# Mutating an antibody Fv against toxin ParE3

The target was toxin ParE3 from Caulobacter vibrioides: MGRVIRTRPVSGDLDRVFRDVCENNGVKVASAQLNRIESVFHRLSAFPRLGRDRSDLRPGLRTFSVKPWQVLYRLNGEDVVILRILDGRMNLAAQLGKKT

The starting Fv had a heavy chain (HC) and a light chain (LC), each numbered sequentially: VH: EVQLVESGAEVKKPGSSVKVSCKASGGFLSRLGDSWVRQAPGQGLEWMGRIKRSSGTTRYAQKFQGRVTITADESTSTAYMELSSLRSEDTAVYYCARSFSSGKRLFILYWGQGTTVTVSS VL: QSALTQPASVSGSLGQSVTISCTGTSSDIGGGSPVSWYQQHPGKAPNLMIYDTSREPGVSNRFSGSKSGNTASLTISGLQAEDEADYYCSSRDSSGNLVFGGGTKLTVL

Predicted starting complex, target first:
Amino acid sequence: MGRVIRTRPVSGDLDRVFRDVCENNGVKVASAQLNRIESVFHRLSAFPRLGRDRSDLRPGLRTFSVKPWQVLYRLNGEDVVILRILDGRMNLAAQLGKKT
Amino acid sequence: EVQLVESGAEVKKPGSSVKVSCKASGGFLSRLGDSWVRQAPGQGLEWMGRIKRSSGTTRYAQKFQGRVTITADESTSTAYMELSSLRSEDTAVYYCARSFSSGKRLFILYWGQGTTVTVSS
Amino acid sequence: QSALTQPASVSGSLGQSVTISCTGTSSDIGGGSPVSWYQQHPGKAPNLMIYDTSREPGVSNRFSGSKSGNTASLTISGLQAEDEADYYCSSRDSSGNLVFGGGTKLTVL
């Protein structure tokens, strides 16, 4: 079972998720949602290929849905590298700024 | 739903120690820490410190530094607060709490029922 | 002495509005740390009512929170007898500690 590595943008993404949910539903719901997302990090450390292969967007990219969010990650050996937490109701290519 | 159940009331002599337990049930959040807050009779709320379950790191209010030890046992979902060198002014209700800490945020989501500790000769 | 300053007491008549202030410094509220508000009835544990400007589920919309500069405010409109309680503000200081106001006793006349 590898480690979960969080890249620098993930902290800001989680803060945005917390703030958005808190504003609409209160802090207990917001805290529960962050727990759901972080539980996924734990699941991915045990089953790194559980998410969908999205190499079409970026080489090695994988995504896992935690409705309404998407956990974007990649593998580094047995380790799971969490890249972003994005709104799954929006176009992921646009959110990643996909341009060549 | 989250519930925090504390150990029973205690009567202690000056100079002794007290250890209060706090058992959580109902689906604990990984981002929540274990905070402790006390309230002397007729007084306000006073934060004592917290432990982050994820890292085991602690932070104590300066007033209690050196006298308080906060620990957690993940296998039993139980947190502990031990206060040593008790004095009569330590007579208070001691609340366990589950707190959220992130960036500039620090607040309490859930409170235990409180444990009365009486320090008298 | 509390790090956050609250009035010791406030009062209002049934159906009126009251505001409880909570004043900190640049090291806490003025530094952008959000303020939480707790209600405590006699003999009971405190209960989180509002975080920043967000009410918890089940908290009446008669309760609202605001902040400007170093000061946060809790406003309770349409006062009811059950609103009689102690109210505490709280924030994180620059050292990472949780700090409380001294508490405000609300009396409903």

All structures and binding effects here were computed, and would need experiments to confirm them.

## Mutant 1

The first mutant had aspartate in place of HC Leu29 and serine in place of LC Glu56. The starting design, the initial reference, could not be placed reliably on the target, so its contacts were unknown. This variant was predicted to bind less tightly and was dropped. Its placement was also uncertain, leaving the loss unexplained.

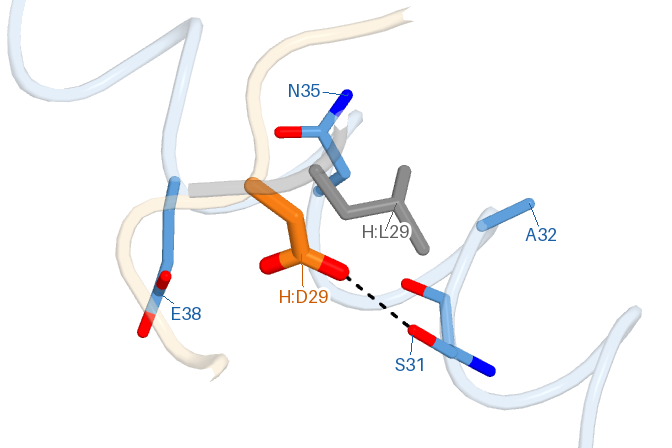
Aspartate (orange) in place of HC Leu29 (gray), with target Ser31, Ala32, Asn35 and Glu38 (blue). Throughout, dashed lines are the polar contacts of just the one model drawn; the text counts only contacts that most of the models share.

## Mutant 2

Valine went in place of HC Phe100 and tryptophan in place of HC Phe107, two CDR-H3 residues whose contacts were undefined. Predicted binding was impaired, and the reference stayed. No trustworthy pose emerged to show why.

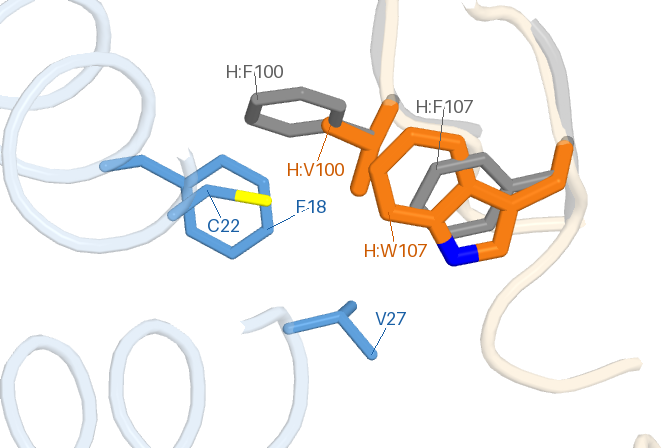
Valine in place of HC Phe100 and tryptophan in place of HC Phe107, with target Phe18, Cys22 and Val27, the old binder overlaid on the new pose.

## Mutant 3

This mutant had serine in place of HC Leu29 and leucine in place of HC Phe100, again without known contacts. With these mutations, computed binding stayed level, and neither was kept. The binding mode remained unresolved.

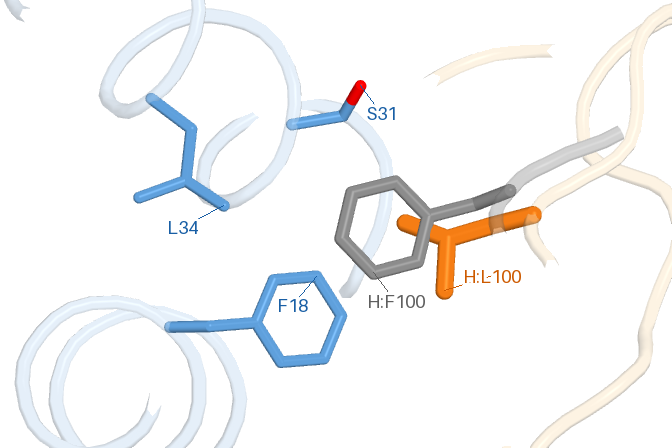
Leucine in place of HC Phe100, with target Phe18, Ser31 and Leu34.

## Mutant 4

Histidine went in place of HC Arg31 in CDR-H1 and phenylalanine in place of HC Ser102 in CDR-H3, neither of which had assignable partners. The variant was predicted to bind more tightly and became the reference.

The Fv now had a defined pose, with HC Phe102 against target Leu14, Asp15 and Leu34, while HC His31 made no consistent contact. Covering two leucines with an aromatic ring plausibly anchored the loop, although the mutations were not tested separately.

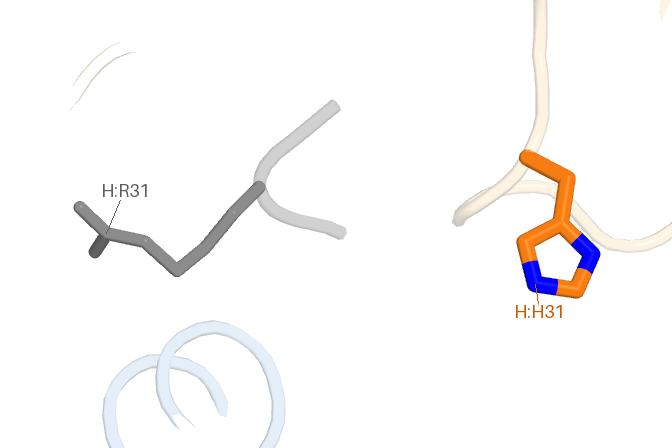
Histidine in place of HC Arg31, the old binder overlaid on the new pose, with no target residue near enough to draw.

## Mutant 5

Leucine went in place of both HC Phe100, which touched target Phe18, Ser31 and Leu34, and HC Phe102, which touched target Leu14, Asp15 and Leu34. Modelled binding was preserved, and the reference was unchanged.

HC Leu100 retained only target Phe18, while HC Leu102 met target Leu14, Asp15 and Phe18. CDR-H1 gained hydrogen bonds to target Asn35 and His42, but LC Glu56 lost one to the backbone of target Lys28. Smaller hydrophobic side chains seemed adequate, perhaps helped by the new CDR-H1 contacts.

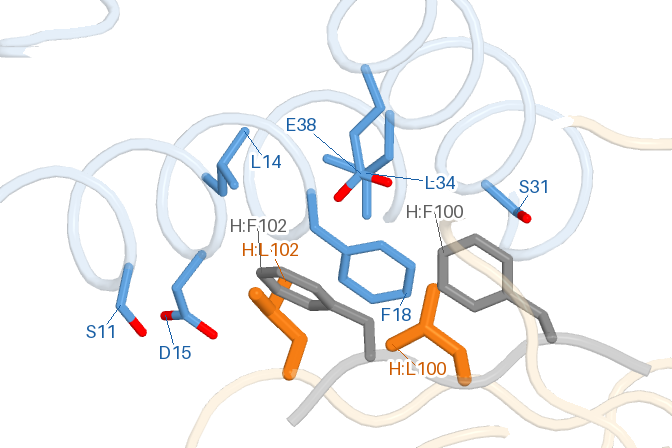
Leucines in place of HC Phe100 and Phe102, with target Ser11, Leu14, Asp15, Phe18, Ser31, Leu34 and Glu38.

## Mutant 6

Arginine in place of HC Lys52, a CDR-H2 residue without a stable partner, accompanied leucine in place of HC Phe100, which lay against target Phe18, Ser31 and Leu34. With this pair, predicted binding held steady, and neither was carried forward.

HC Arg52 stayed unengaged, and HC Leu100 again kept only target Phe18. New hydrogen bonds from HC His31 to target Ser31 may have offset the packing lost here and around target Val27.

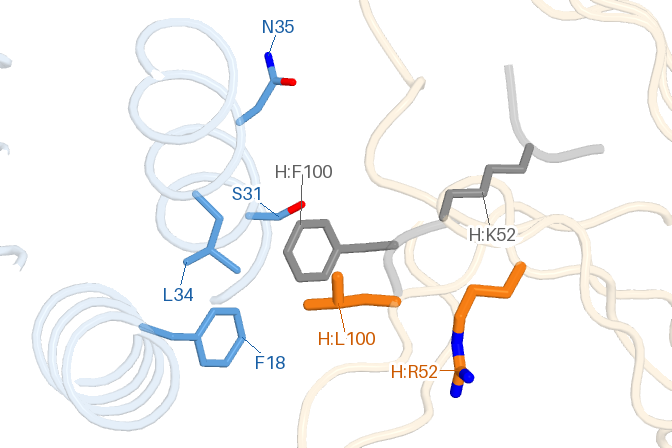
Leucine in place of HC Phe100 and arginine in place of HC Lys52, with target Phe18, Ser31, Leu34 and Asn35.

## Mutant 7

Valine went in place of HC Phe107, which rested on target Phe18 and Val27, and asparagine in place of LC Asp28, a CDR-L1 residue with no regular contact. This variant was predicted to bind far more tightly and became the reference.

HC Val107 only grazed target Val27, and HC Leu109 lost target Ser31, so the contacts did not explain the gain. The bulky ring may have crowded the interface, or removing the LC charge may have helped indirectly.

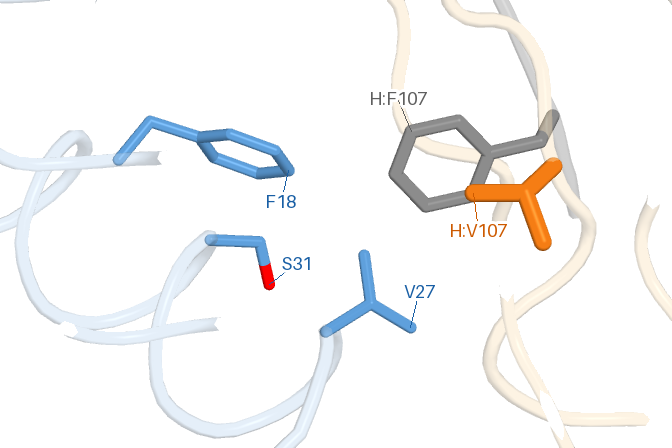
Valine in place of HC Phe107, with target Phe18, Val27 and Ser31.

## Mutant 8

CDR-L2 received alanine in place of LC Ser54 and tyrosine in place of LC Glu56. The serine had touched target Cys22 and hydrogen-bonded to its backbone. The glutamate had lain along target Gly26, Val27 and Lys28, bonding to the backbone of the last two. Predicted binding was severely impaired, and the mutant was discarded.

The Fv no longer had a reliable pose. Alanine lacks serine's hydroxyl, and tyrosine cannot mimic a carboxylate accepting backbone hydrogen bonds, so either mutation could have removed a polar anchor.

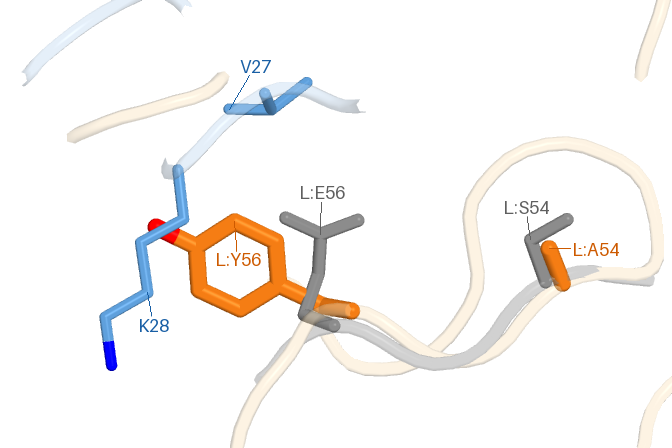
Tyrosine in place of LC Glu56 and alanine in place of LC Ser54, with target Val27 and Lys28, the old binder overlaid on the new pose.

## Mutant 9

Methionine went in place of HC Phe102, then touching target Leu14, Asp15, Phe18 and Leu34, and tryptophan in place of HC Leu109, a CDR-H3 residue on target Val27 and Lys28. With both present, computed binding fell, and the reference stood.

HC Met102 kept only target Leu14 and Asp15, while HC Trp109 added target Ser31. HC Phe100 lost target Ser31 and Leu34, and HC Tyr110 lost target Lys28. The large indole may have displaced its neighbours, or methionine may have filled the patch less well, outweighing new CDR-H1 contacts.

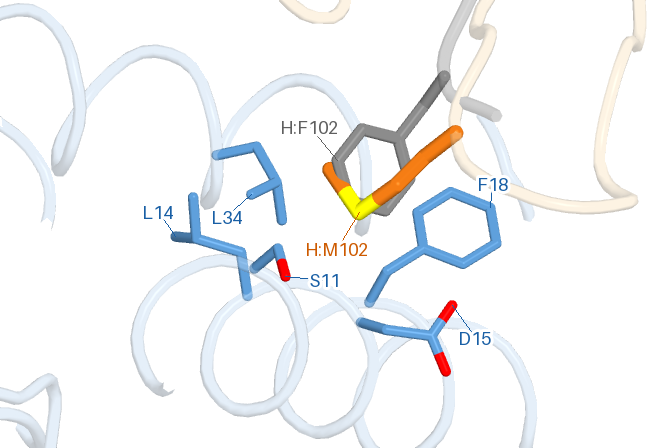
Methionine in place of HC Phe102, with target Ser11, Leu14, Asp15, Phe18 and Leu34.

## Mutant 10

Alanine went in place of HC Leu29 in CDR-H1 and tyrosine in place of LC Ser33 in CDR-L1. Neither old residue had a lasting contact. The variant was predicted to bind slightly more tightly and became the reference.

HC Ala29 settled against target Asn35, HC Ser30 hydrogen-bonded to target Glu38, and HC His31 bonded to the backbone of target Ser31. LC Tyr33 found no steady partner. The smaller side chain may have let CDR-H1 approach the helix, though its effect was not isolated.

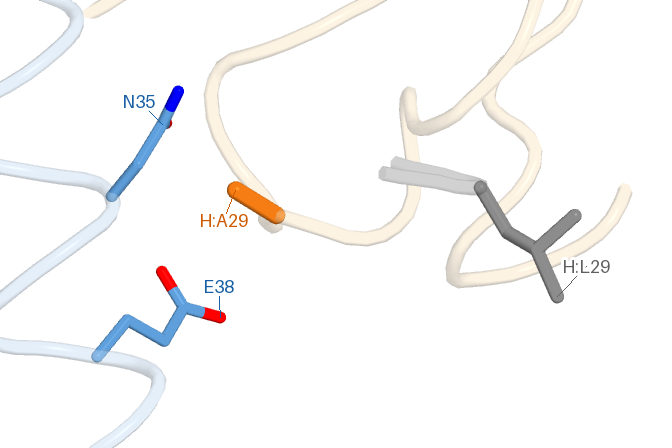
Alanine in place of HC Leu29, with target Asn35 and Glu38, the old binder overlaid on the new pose.

## Mutant 11

In CDR-H1, isoleucine went in place of both HC Leu32, which brushed target Ser31 and Asn35, and HC Asp34, which had no persistent contact. Predicted binding was preserved, and the reference remained. HC Ile32 only skimmed target Ser31 and HC Ile34 stayed unengaged, suggesting that both positions were peripheral.

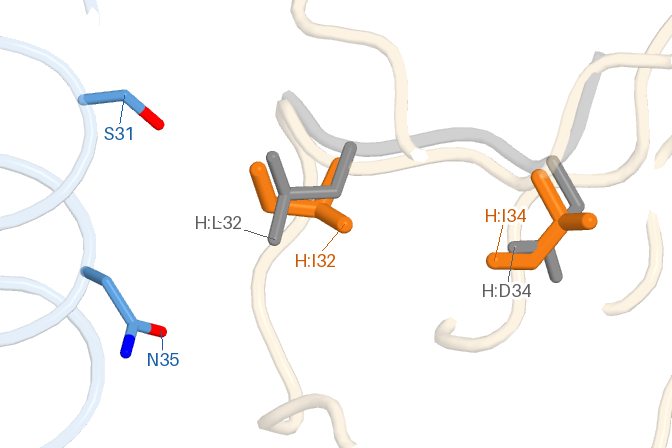
Isoleucines in place of HC Leu32 and Asp34, with target Ser31 and Asn35.

## Mutant 12

Leucine went in place of HC Gly33 in CDR-H1 and threonine in place of HC Ser99 in CDR-H3, neither of which consistently reached the target. With these mutations, modelled binding stayed level, and they were not kept. The new side chains gained no partners, and LC Tyr51 lost target Phe18 at little apparent cost.

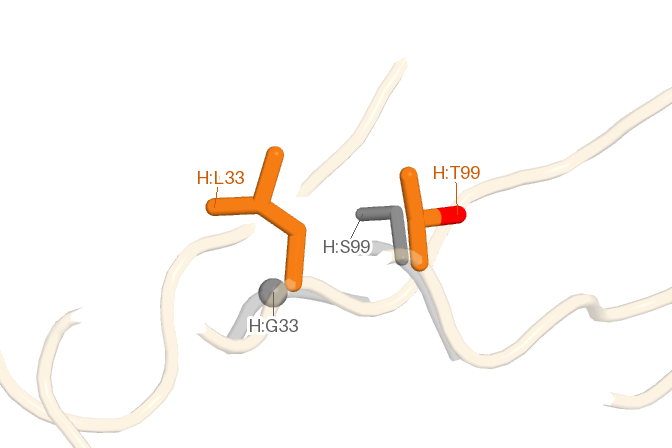
Leucine in place of HC Gly33 and threonine in place of HC Ser99, with no target residue near enough to draw.

## Mutant 13

Leucine in place of HC Phe100, which contacted target Phe18, Ser31 and Leu34, came with serine in place of LC Pro57, a CDR-L2 residue grazing target Asn25 and Val29. This variant was predicted to bind less tightly than the reference and was dropped.

HC Leu100 lost target Leu34, and LC Ser57 brushed only target Asn25. Packing elsewhere on target Phe18, Cys22 and Val27 also thinned. Because this leucine had been tolerated in earlier pairings, losing proline's rigidity in CDR-L2 was a plausible but unproven cause.

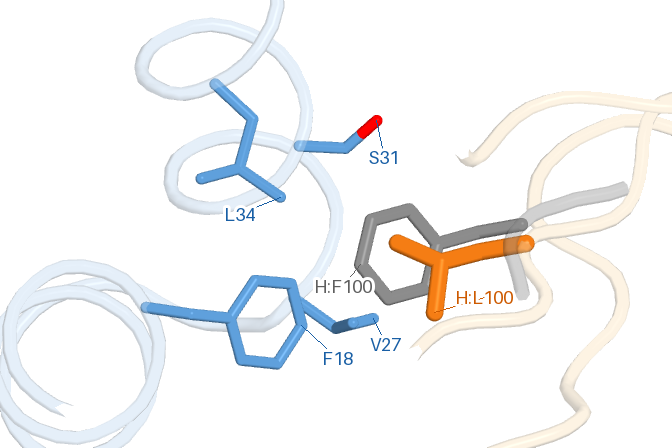
Leucine in place of HC Phe100, with target Phe18, Val27, Ser31 and Leu34.

## Mutant 14

Methionine went in place of HC Val107, which sat on target Val27, and phenylalanine in place of HC Leu109, which covered target Val27 and Lys28. Computed binding was maintained, and the reference was retained.

Both new residues kept those partners, and HC Phe109 added target Ser31. HC Arg105 moved away from the like charge of target Arg19, but the LC lost some packing on target Cys22 and Lys28. Gains and losses probably cancelled.

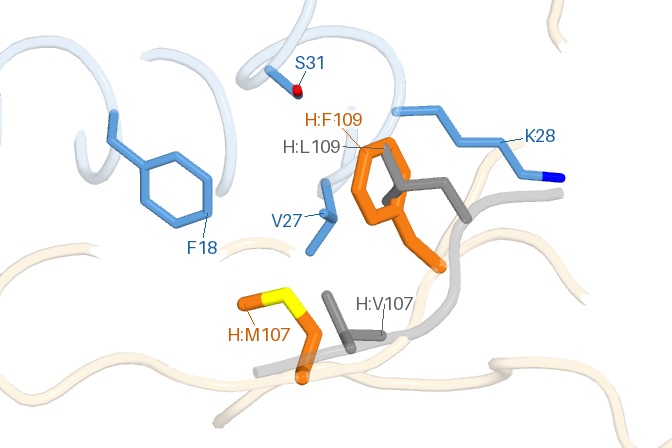
Phenylalanine in place of HC Leu109 and methionine in place of HC Val107, with target Phe18, Val27, Lys28 and Ser31.

## The resulting design

Mutant 10 was the best overall, with a confidently modelled interface and far better predicted binding than the start. It carried HC Ala29, His31, Phe102 and Val107, and LC Asn28 and Tyr33.

Its sequence was: VH: EVQLVESGAEVKKPGSSVKVSCKASGGFASHLGDSWVRQAPGQGLEWMGRIKRSSGTTRYAQKFQGRVTITADESTSTAYMELSSLRSEDTAVYYCARSFSFGKRLVILYWGQGTTVTVSS VL: QSALTQPASVSGSLGQSVTISCTGTSSNIGGGYPVSWYQQHPGKAPNLMIYDTSREPGVSNRFSGSKSGNTASLTISGLQAEDEADYYCSSRDSSGNLVFGGGTKLTVL

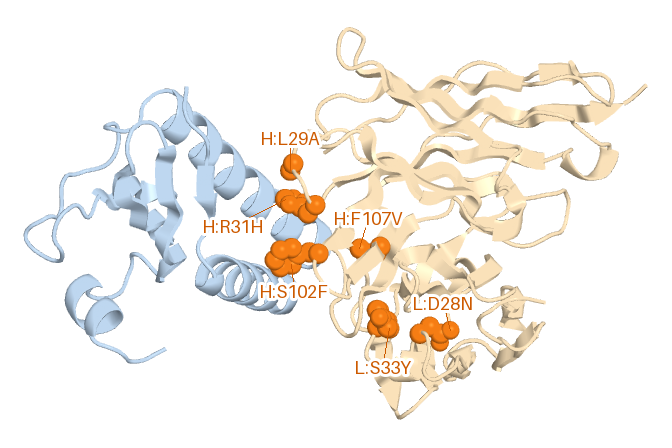
The final complex, with the target pale blue, the binder pale orange and the mutated side chains as orange spheres.

## What ParE3 wanted from a binder

The predictions favored a hydrophobic CDR-H3 across the target's helices. Phenylalanines at HC 100 and 102 covered target Leu14, Phe18 and Leu34, and leucines there brought no advantage. Target Val27 suited valine or methionine at HC 107 and leucine or phenylalanine at HC 109. Framework residue LC Tyr51 added aromatic packing on target Phe18, Cys22 and Val27, as HC Tyr110 did on target Lys28.

Around this core, the models favored polar partners: a hydroxyl at LC 54 for the backbone of target Cys22, a carboxylate at LC 56 for the backbone of target Val27 and Lys28, and HC Arg105 for a salt bridge to target Asp15. A small HC Ala29 beside hydrogen-bonding HC Ser30 and His31 suited target Ser31, Asn35 and Glu38.

The predictions argued most strongly against replacing LC Ser54 and Glu56 together. Tryptophan at HC 107 or 109, valine at HC 100, methionine at HC 102, aspartate at HC 29 and serine at LC 56 or 57 also appeared in mutants with weaker predicted binding, though each came with a second mutation and could not be blamed alone.